# Mutations in a nanobody against an HPt domain-containing protein

Target, an HPt domain-containing protein from Bacteroidota (possibly one domain of it): MEHYKHINVELLNEVVDGSKELIRDLAEMFFNQAPIFSLQLDELNSKKDFVALGKLAHKIKGSVSTLGMDKIASKMKELETIAKQGLDQEKYPELIQYFKTTSKDAMVELNDLLKRL

Starting nanobody, numbered sequentially rather than by an antibody scheme: QVQLVESGGGLVQAGGSLRLSCAASGYTLDDFLVGWFRQAPGKEREGVAAMLMIMDFTLYADSVKGRFTISRDKGKNTVYLQMDSLKPEDTATYYCAAIDLDGGRGGWSHWGQGTQVTVSS

Predicted complex (target, then binder):
């Protein structure tokens, strides 16, 4: 059995109670939403709408938590905290880039998981 | 700790409808995954529907798709399960449950007491 870097399979299985259909539904949600989140993060940062950026980071944190993506959730919690106060703005590009890069890696892992169902 | 109380169960004829409520207290549900489960006598408990509250994203078991609808009322901190086109096989005790998604790990750790749904032929 392969070990995933970005997906806590134990937590995901607890959430869906081992249901293959629910795992596919959650994965499809993430496949559809991650590119949209990436574009929205960039747009809100470029507009300097940091309140909205923090709210989006909060939403992303909740979304990835259902898939056991603890590291992405932690980084989005950091972005949420500093963005809602307008602090440490020099960190926003790297936190956003982390999401964009890591969500793509997580999608590769999700596709592999789905093939093994 | 979040406390969950189900209500709305009862006896109904096949083809009928019921609406279950899950009222939460202690914490707001905004950072939770909230689900409905059911267990018939002699069977294992099974998931029926769930909602990722922050996104209003809903999940359904195949056996209830198109017949059941999960929804919420933010003002009342309440999640609902609208059950339409009920069948005798929907007879079970229905439970509301929640996962706290804030701060990381855990499964379905918060459960209500259950409410009985009986569907007669």
């Amino acid at each position: 059995m392969e070990h995933y870097k970005h997906i806590n399979v134990e937590l995901l299985n607890e959430v869906v109670d081992g249901s293959k259909e629910l795992i596919r539904d959650l994965a499809e949600m993430f496949f559809n939403q991650a590119p949209i989140f990436s574009l929205q993060l960039d747009e809100l940062n470029s507009k300097k709408d940091f309140v909205a950026l923090g709210k989006l980071a909060h939403k992303i944190k909740g979304s990835v938590s259902t898939l056991g993506m603890d590291k992405i959730a932690s980084k989005m919690k950091e972005l949420e905290t500093i963005a809602k106060q307008g602090l440490d703005q020099e960190k926003y590009p790297e936190l956003i880039q982390y999401f964009k890069t890591t969500s793509k890696d997580a999608m590769v892992e999700l596709n592999d998981l789905l093939k093994r169902l | 700790q979040v406390q969950l109380v189900e209500s709305g169960g009862g006896l109904v004829q096949a083809g009928g409808s019921l609406r279950l409520s899950c009222a939460a207290s202690g914490y707001t549900l905004d950072d939770f995954l909230v689900g409905w489960f059911r267990q018939a006598p002699g069977k294992e408990r099974e998931g029926v529907a769930a909602m990722l509250m922050i996104m209003d994203f809903t999940l359904y078991a195949d056996s209830v798709k198109g017949r059941f609808t999960i929804s919420r009322d933010k003002g009342k901190n309440t999640v609902y399960l609208q059950m339409d086109s009920l069948k005798p096989e929907d007879t079970a005790t229905y439970y509301c449950a929640a996962i706290d998604l804030d701060g990381g790990r855990g499964g379905w750790s918060h459960w209500g007491q259950g409410t009985q749904v009986t569907v007669s032929s």

All structures and outcomes described here were predicted by a model and have not been verified by measurement.

## Ile99Leu

Binder Ile99, in CDR3, rested against target Val15 and was changed to leucine. Compared with the starting nanobody, the mutant was predicted to bind about equally well. Leu99 also met Val15, suggesting that either isomer could cover this hydrophobic spot. The starting nanobody remained the working design.

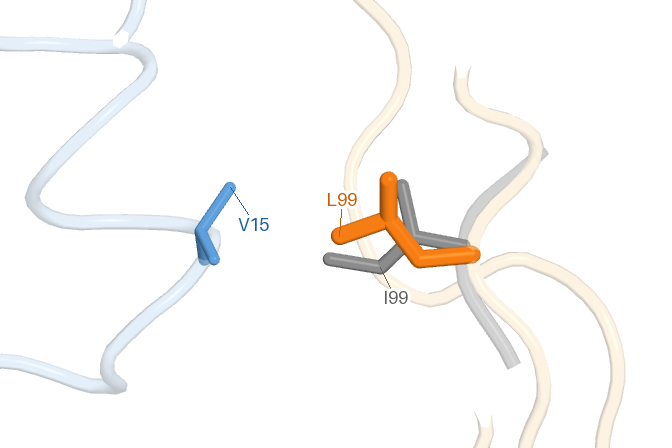
Ile99Leu beside target Val15, with the old side chain in gray, the new one in orange and the target in blue. Each close-up shows one of several predicted models, with close polar atoms joined by dashes; a bond that most other predictions lack is treated as absent in the text.

## Leu101Val and Gly106Pro

Two CDR3 residues changed: Leu101, which lay against target Ser65 and Thr66, and Gly106, which grazed target Leu11 and Glu14. The modelled grip loosened, and neither mutation was kept.

Val101 touched target Gly62 and Thr66 and hydrogen-bonded to Ser65 through its backbone, while Pro106 stayed peripheral. The shorter side chain or a proline-stiffened loop could have been responsible.

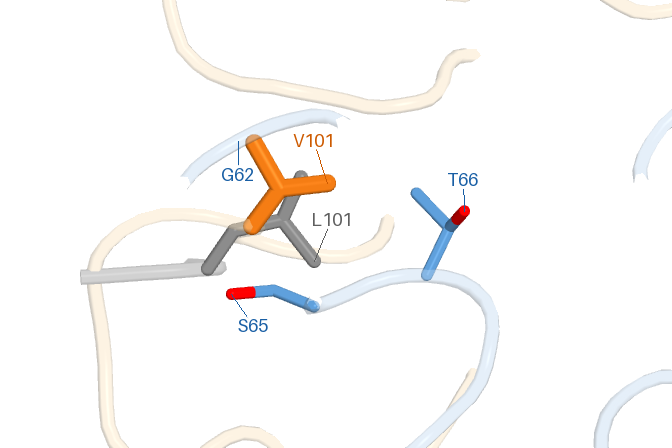
Leu101Val with target Gly62, Ser65 and Thr66.

## Leu101Asp

Aspartate replaced the binder leucine that covered target Ser65 and Thr66. This was predicted to disfavor binding strongly, so Leu101 stayed. Asp101 found no stable contact, and binder Trp108 lost its hydrogen bond to the target's Glu14 backbone. Burying a carboxylate against this uncharged patch was probably too costly.

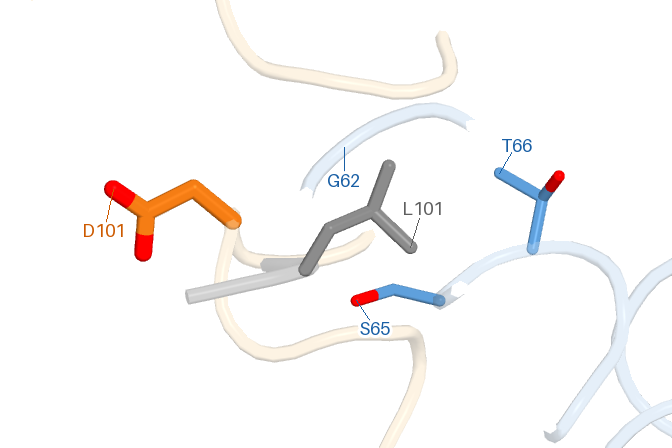
Leu101Asp with target Gly62, Ser65 and Thr66.

## Met55Asn and Leu101Thr

Met55, in CDR2, reached across target Met29, Gln33, Phe37 and Lys59, while binder Leu101 sat on target Ser65 and Thr66. With both made smaller and more polar, predicted binding was worse, and the mutant was set aside.

Asn55 only brushed the target and no longer reached its Phe37. Thr101 made a backbone hydrogen bond to Ser65 but lacked leucine's packing. Lost hydrophobic contact was the likely cause, although neither mutation could be singled out.

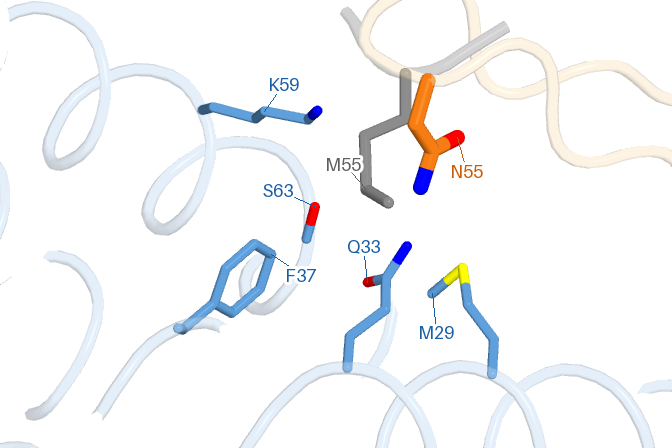
Met55Asn with target Met29, Gln33, Phe37, Lys59 and Ser63.

## Leu52Ile

Leu52, a CDR2 residue touching target Ser63 and Thr66, became isoleucine. The computed hold on the target tightened, and Leu52Ile entered the working design.

Ile52 kept Thr66 but gave up Ser63, so the contacts did not explain the gain. Isoleucine branches nearer the backbone and may have steadied CDR2 while supplying the same hydrophobic volume.

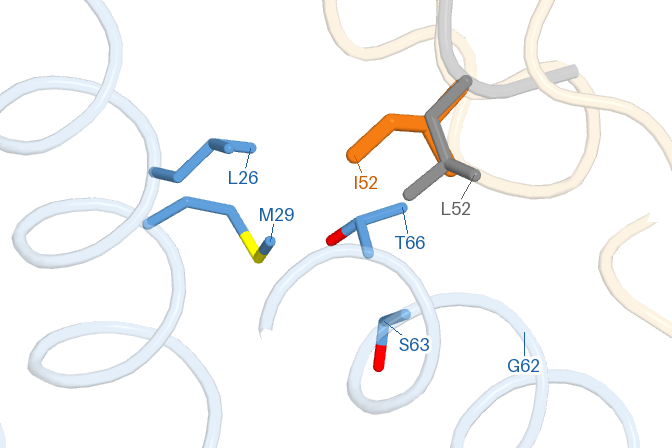
Leu52Ile with target Leu26, Met29, Gly62, Ser63 and Thr66.

## Phe57Arg

The ring of Phe57, in CDR2, leaned on target Met29. Replacing it with arginine weighed heavily against predicted binding, and the mutation was dropped. Arg57 still touched Met29, but binder Met55 lost its contacts with target Met29 and Phe37. A flexible, charged side chain probably suited this hydrophobic cluster poorly.

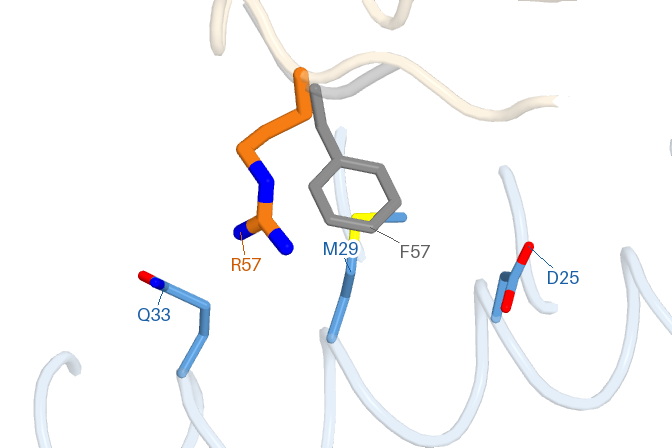
Phe57Arg with target Asp25, Met29 and Gln33.

## Ile54Ser and Phe57Arg

This CDR2 mutant changed Ile54, which touched target Lys59, along with Phe57, the partner of target Met29. Its computed binding was far worse than the working design's, and it was discarded.

The model could not place it reliably on the target. Because Phe57Arg had been very damaging alone, the result revealed little about serine at position 54.

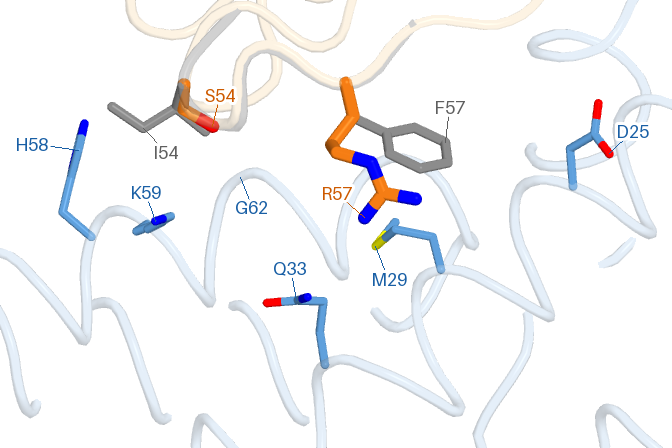
Ile54Ser and Phe57Arg laid onto the earlier design's pose, with target Asp25, Met29, Gln33, His58, Lys59 and Gly62.

## Leu59Trp

Leu59, in CDR2, lay along a target helix at Leu22, Asp25 and Leu26. With tryptophan there, the predicted grip was looser, so leucine was retained.

Trp59 contacted target Ser19, Glu21, Leu22 and Asp25. Binder Phe57 picked up target Leu22, Asp25 and Leu26, while binder Met55 let go of target Gln33 and Phe37. The large ring appeared to shift CDR2, trading established packing for less useful contacts.

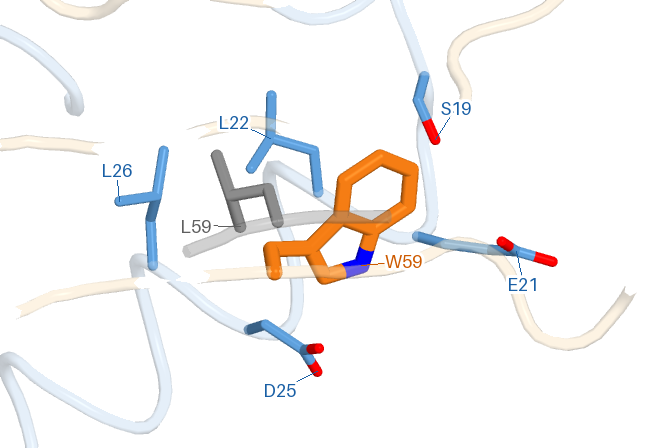
Leu59Trp with target Ser19, Glu21, Leu22, Asp25 and Leu26.

## Leu101Phe

Binder Leu101, which now touched target Gly62 as well as Ser65 and Thr66, became phenylalanine. The mutation was predicted to be roughly neutral and was not adopted.

Phe101 kept Ser65 and Thr66, with contacts both gained and lost elsewhere. Unlike aspartate, the ring offered a broad nonpolar surface, which was probably what this patch required.

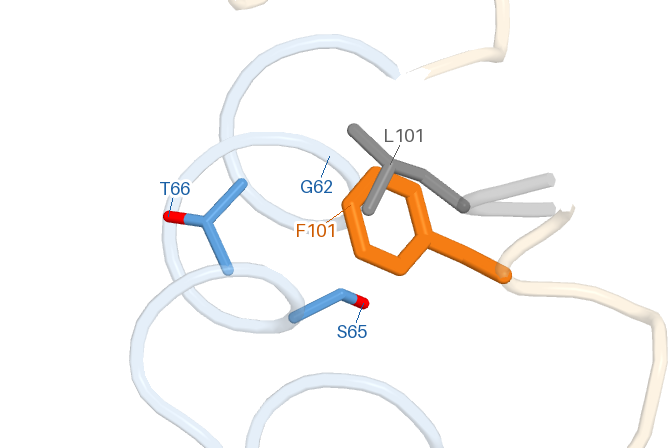
Leu101Phe with target Gly62, Ser65 and Thr66.

## Ile52Ala

Binder Ile52, in contact with target Thr66, was trimmed to alanine. The model judged binding far worse, and Ile52 stayed. No dependable binding arrangement emerged. Since leucine and isoleucine had both supported the complex, hydrophobic bulk here seemed more important than its modest footprint implied.

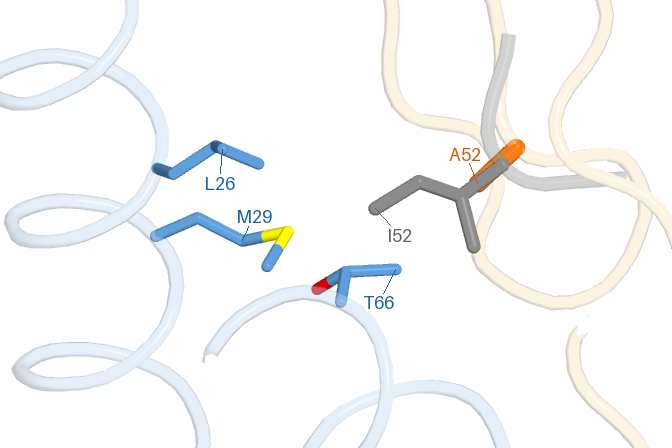
Ile52Ala with target Leu26, Met29 and Thr66.

## Asp31Pro and Leu101Ile

Asp31, in CDR1, hydrogen-bonded to target His58, and binder Leu101 covered target Gly62, Ser65 and Thr66. After both were mutated, the expected grip was much looser, and the pair was rejected.

The mutant's position on the target was too uncertain for contacts to be read. Proline could not reproduce aspartate's hydrogen bond and may have distorted CDR1, while isoleucine may have fitted poorly. Their effects could not be separated.

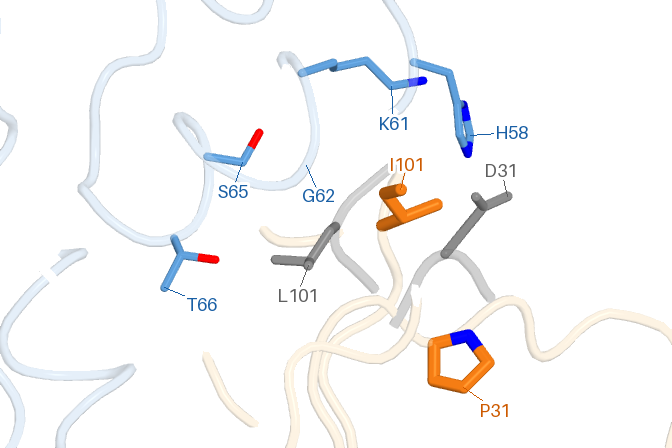
Asp31Pro and Leu101Ile with target His58, Lys61, Gly62, Ser65 and Thr66.

## Trp108His

Trp108, in CDR3, hydrogen-bonded to the target backbone at Glu14 and Val15. Histidine in its place sharply disfavored modelled binding and was not kept. The model settled on no trustworthy complex. Histidine can also donate a hydrogen bond, so tryptophan's reach and larger surface probably mattered.

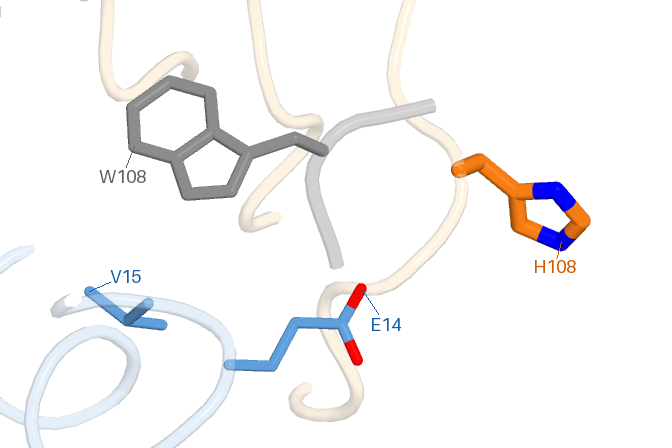
Trp108His laid onto the earlier design's pose, with target Glu14 and Val15.

## Leu59Ile

Binder Leu59, against target Leu22, Asp25 and Leu26, was exchanged for its isomer. Predicted binding fell below that of the working design, which stayed unchanged.

Ile59 touched the same residues, but binder Met55 lost target Phe37, and binder Trp108 lost its bond to the target's Glu14 backbone. Together with the tryptophan result, this suggested that shape at position 59 influenced how the wider interface seated.

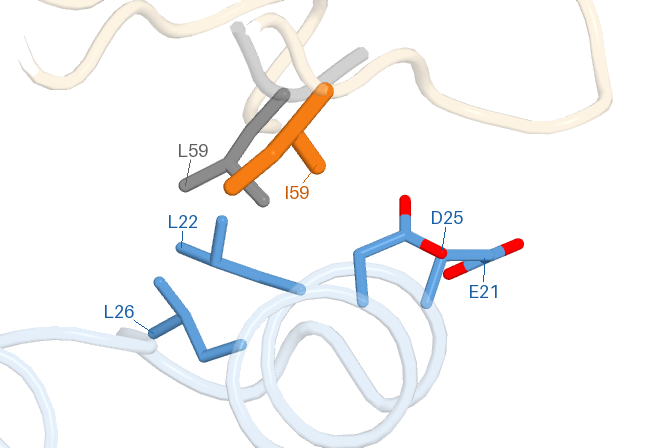
Leu59Ile with target Glu21, Leu22, Asp25 and Leu26.

## Gly106Thr

Gly106, in CDR3, skimmed target Leu11 and was changed to threonine. The computed grip was about as tight as before, and glycine remained. Thr106 was equally marginal to the interface, and contacts elsewhere shifted in both directions. There appeared to be room for a small side chain but little for it to do.

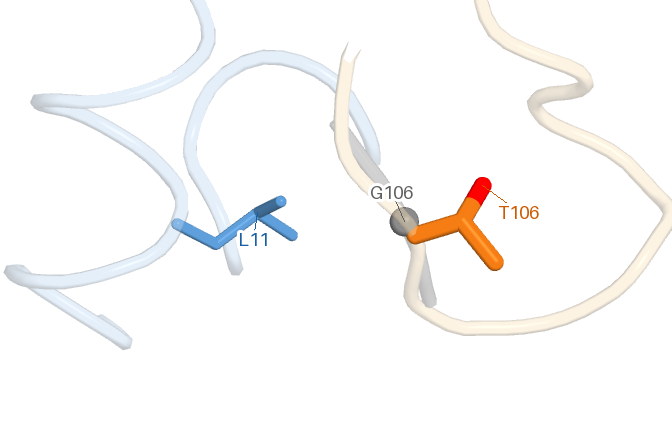
Gly106Thr with target Leu11.

## Asp102Thr and Gly106Arg

In CDR3, Asp102 formed a salt bridge with target Lys61, while Gly106 lightly touched target Leu11. Together, the mutations were predicted to hinder binding, and neither was carried forward.

Thr102 had no lasting contact, and Arg106 merely grazed target Glu14. Losing the salt bridge without a replacement was a plausible cause, though the arginine may have contributed.

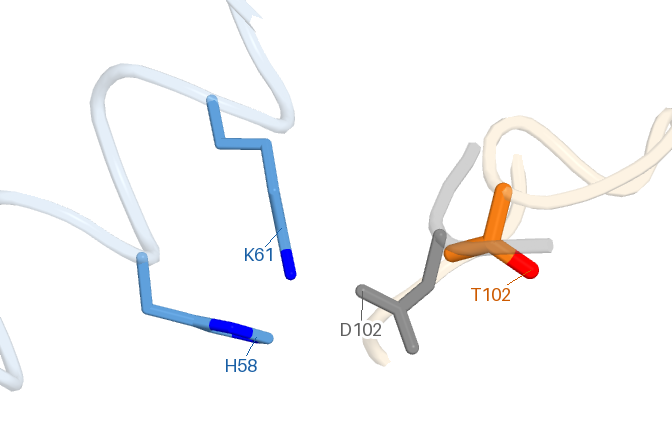
Asp102Thr with target His58 and Lys61.

## Asp102Tyr and Gly107Arg

Binder Asp102, the salt-bridge partner of target Lys61, changed along with Gly107, a CDR3 residue that scarcely reached target Glu14. Predicted binding was better, and both mutations joined the working design.

Tyr102 lay against target His58, Lys61 and Gly62 and hydrogen-bonded to the backbone of His58 and Gly62. Arg107 rested on Glu14, to which binder Trp108 added a hydrogen bond from its own backbone. These contacts probably outweighed the lost salt bridge, but neither mutation was tested alone.

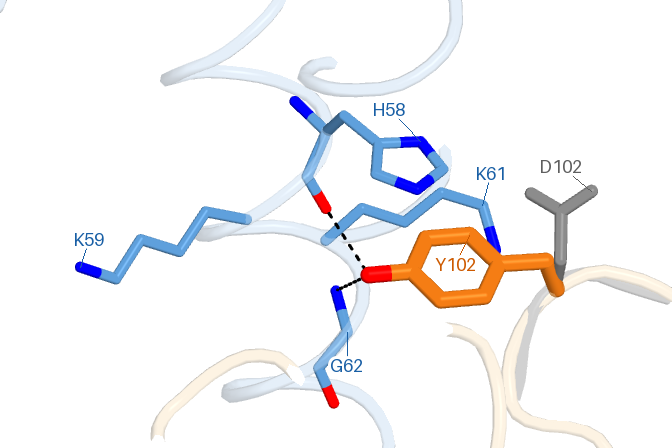
Asp102Tyr with target His58, Lys59, Lys61 and Gly62.

## Phe57Trp

Binder Phe57, still against target Met29, was enlarged to tryptophan. The modelled hold became far weaker, so phenylalanine stayed.

Trp57 spread over target Leu26, Met29, Gln33 and Ser63, while binder Leu59 exchanged target Leu22 for Met29. As with arginine here, a neighbor's packing was disturbed, which may have cost more than the broader contact returned.

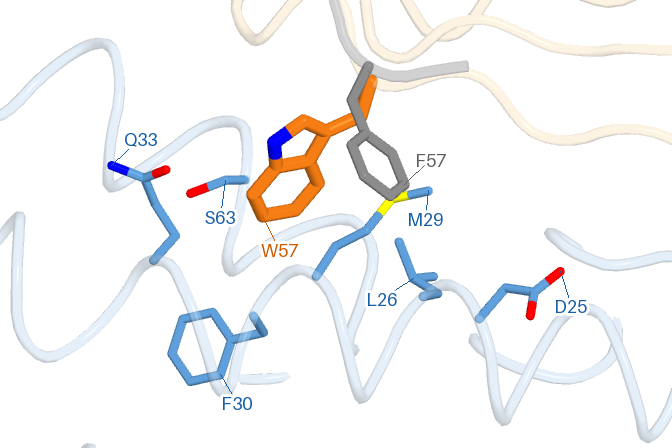
Phe57Trp with target Asp25, Leu26, Met29, Phe30, Gln33 and Ser63.

## Ser109Asp

Ser109, in CDR3, had no consistent contact with the target. Changing it to aspartate was predicted to favor binding, and the mutation was kept.

Asp109 likewise made no stable contact, and binder Leu59 lost target Asp25, so the contacts left the improvement unexplained. An effect on loop conformation or longer-range electrostatics was possible.

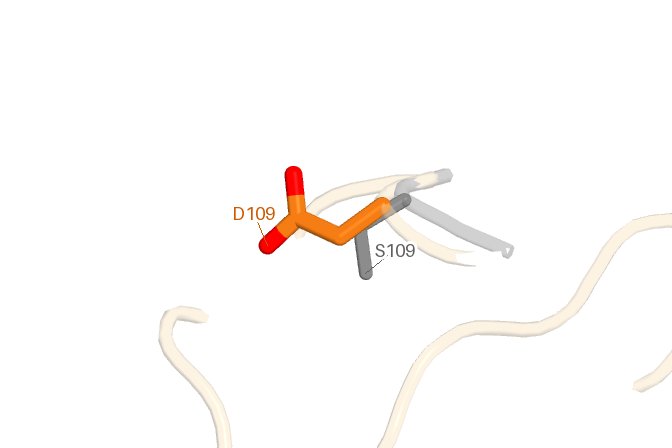
Ser109Asp, with no target residue close enough to be drawn.

## The design with Leu52Ile, Asp102Tyr, Gly107Arg and Ser109Asp

Best design overall: QVQLVESGGGLVQAGGSLRLSCAASGYTLDDFLVGWFRQAPGKEREGVAAMIMIMDFTLYADSVKGRFTISRDKGKNTVYLQMDSLKPEDTATYYCAAIDLYGGRGRWDHWGQGTQVTVSS

This design was predicted to bind far better than the starting nanobody, and its interface was modelled with confidence.

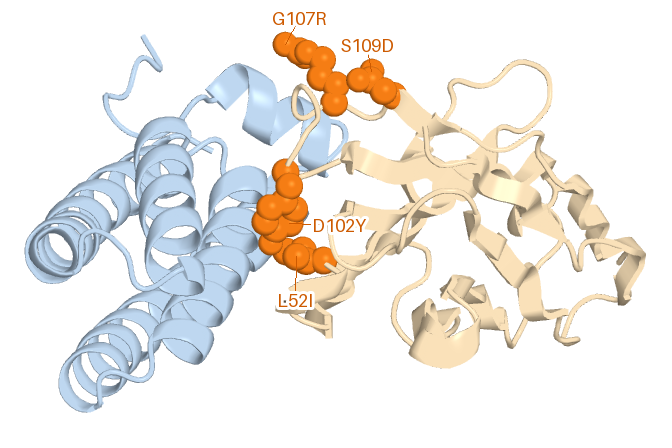
The final complex, with the target in pale blue, the binder in pale orange and the mutated side chains as orange spheres.

## What this target wanted from a binder

In CDR2, the predictions favored closely fitted hydrophobic side chains: Ile52 on target Met29 and Thr66, Phe57 on target Met29, and Leu59 on target Leu22 and Leu26. Binder Met55 spanned target Gln33, Phe37, Lys59 and Ser63. Losing its Phe37 contact repeatedly accompanied weaker predicted binding, whereas its earlier contact with target Met29 seemed dispensable.

In CDR3, they favored isoleucine or leucine at 99 against target Val15, leucine or phenylalanine at 101 over target Ser65 and Thr66, and Trp108 bonded to the target backbone at Glu14 and Val15. Tyr102 and Arg107 were favored as a pair, the ring lying along the target's His58 to Gly62 stretch and the arginine forming salt bridges with target Glu10 and Glu14 in the final model. Asp109 appeared to help indirectly.

Other final contacts were never tested in isolation, including binder Asp31 with target His58, binder Ile54 with target Lys59, and framework Phe37 and Gly47 with target Asp17. Framework Asp62 remained near the like-charged target Glu21, a possible repulsion left unexplored.

The predictions argued against alanine at binder position 52, arginine or tryptophan at 57, isoleucine or tryptophan at 59, aspartate at 101 and histidine at 108. In CDR2 especially, they favored preserving the fit of neighboring side chains over touching more of the target.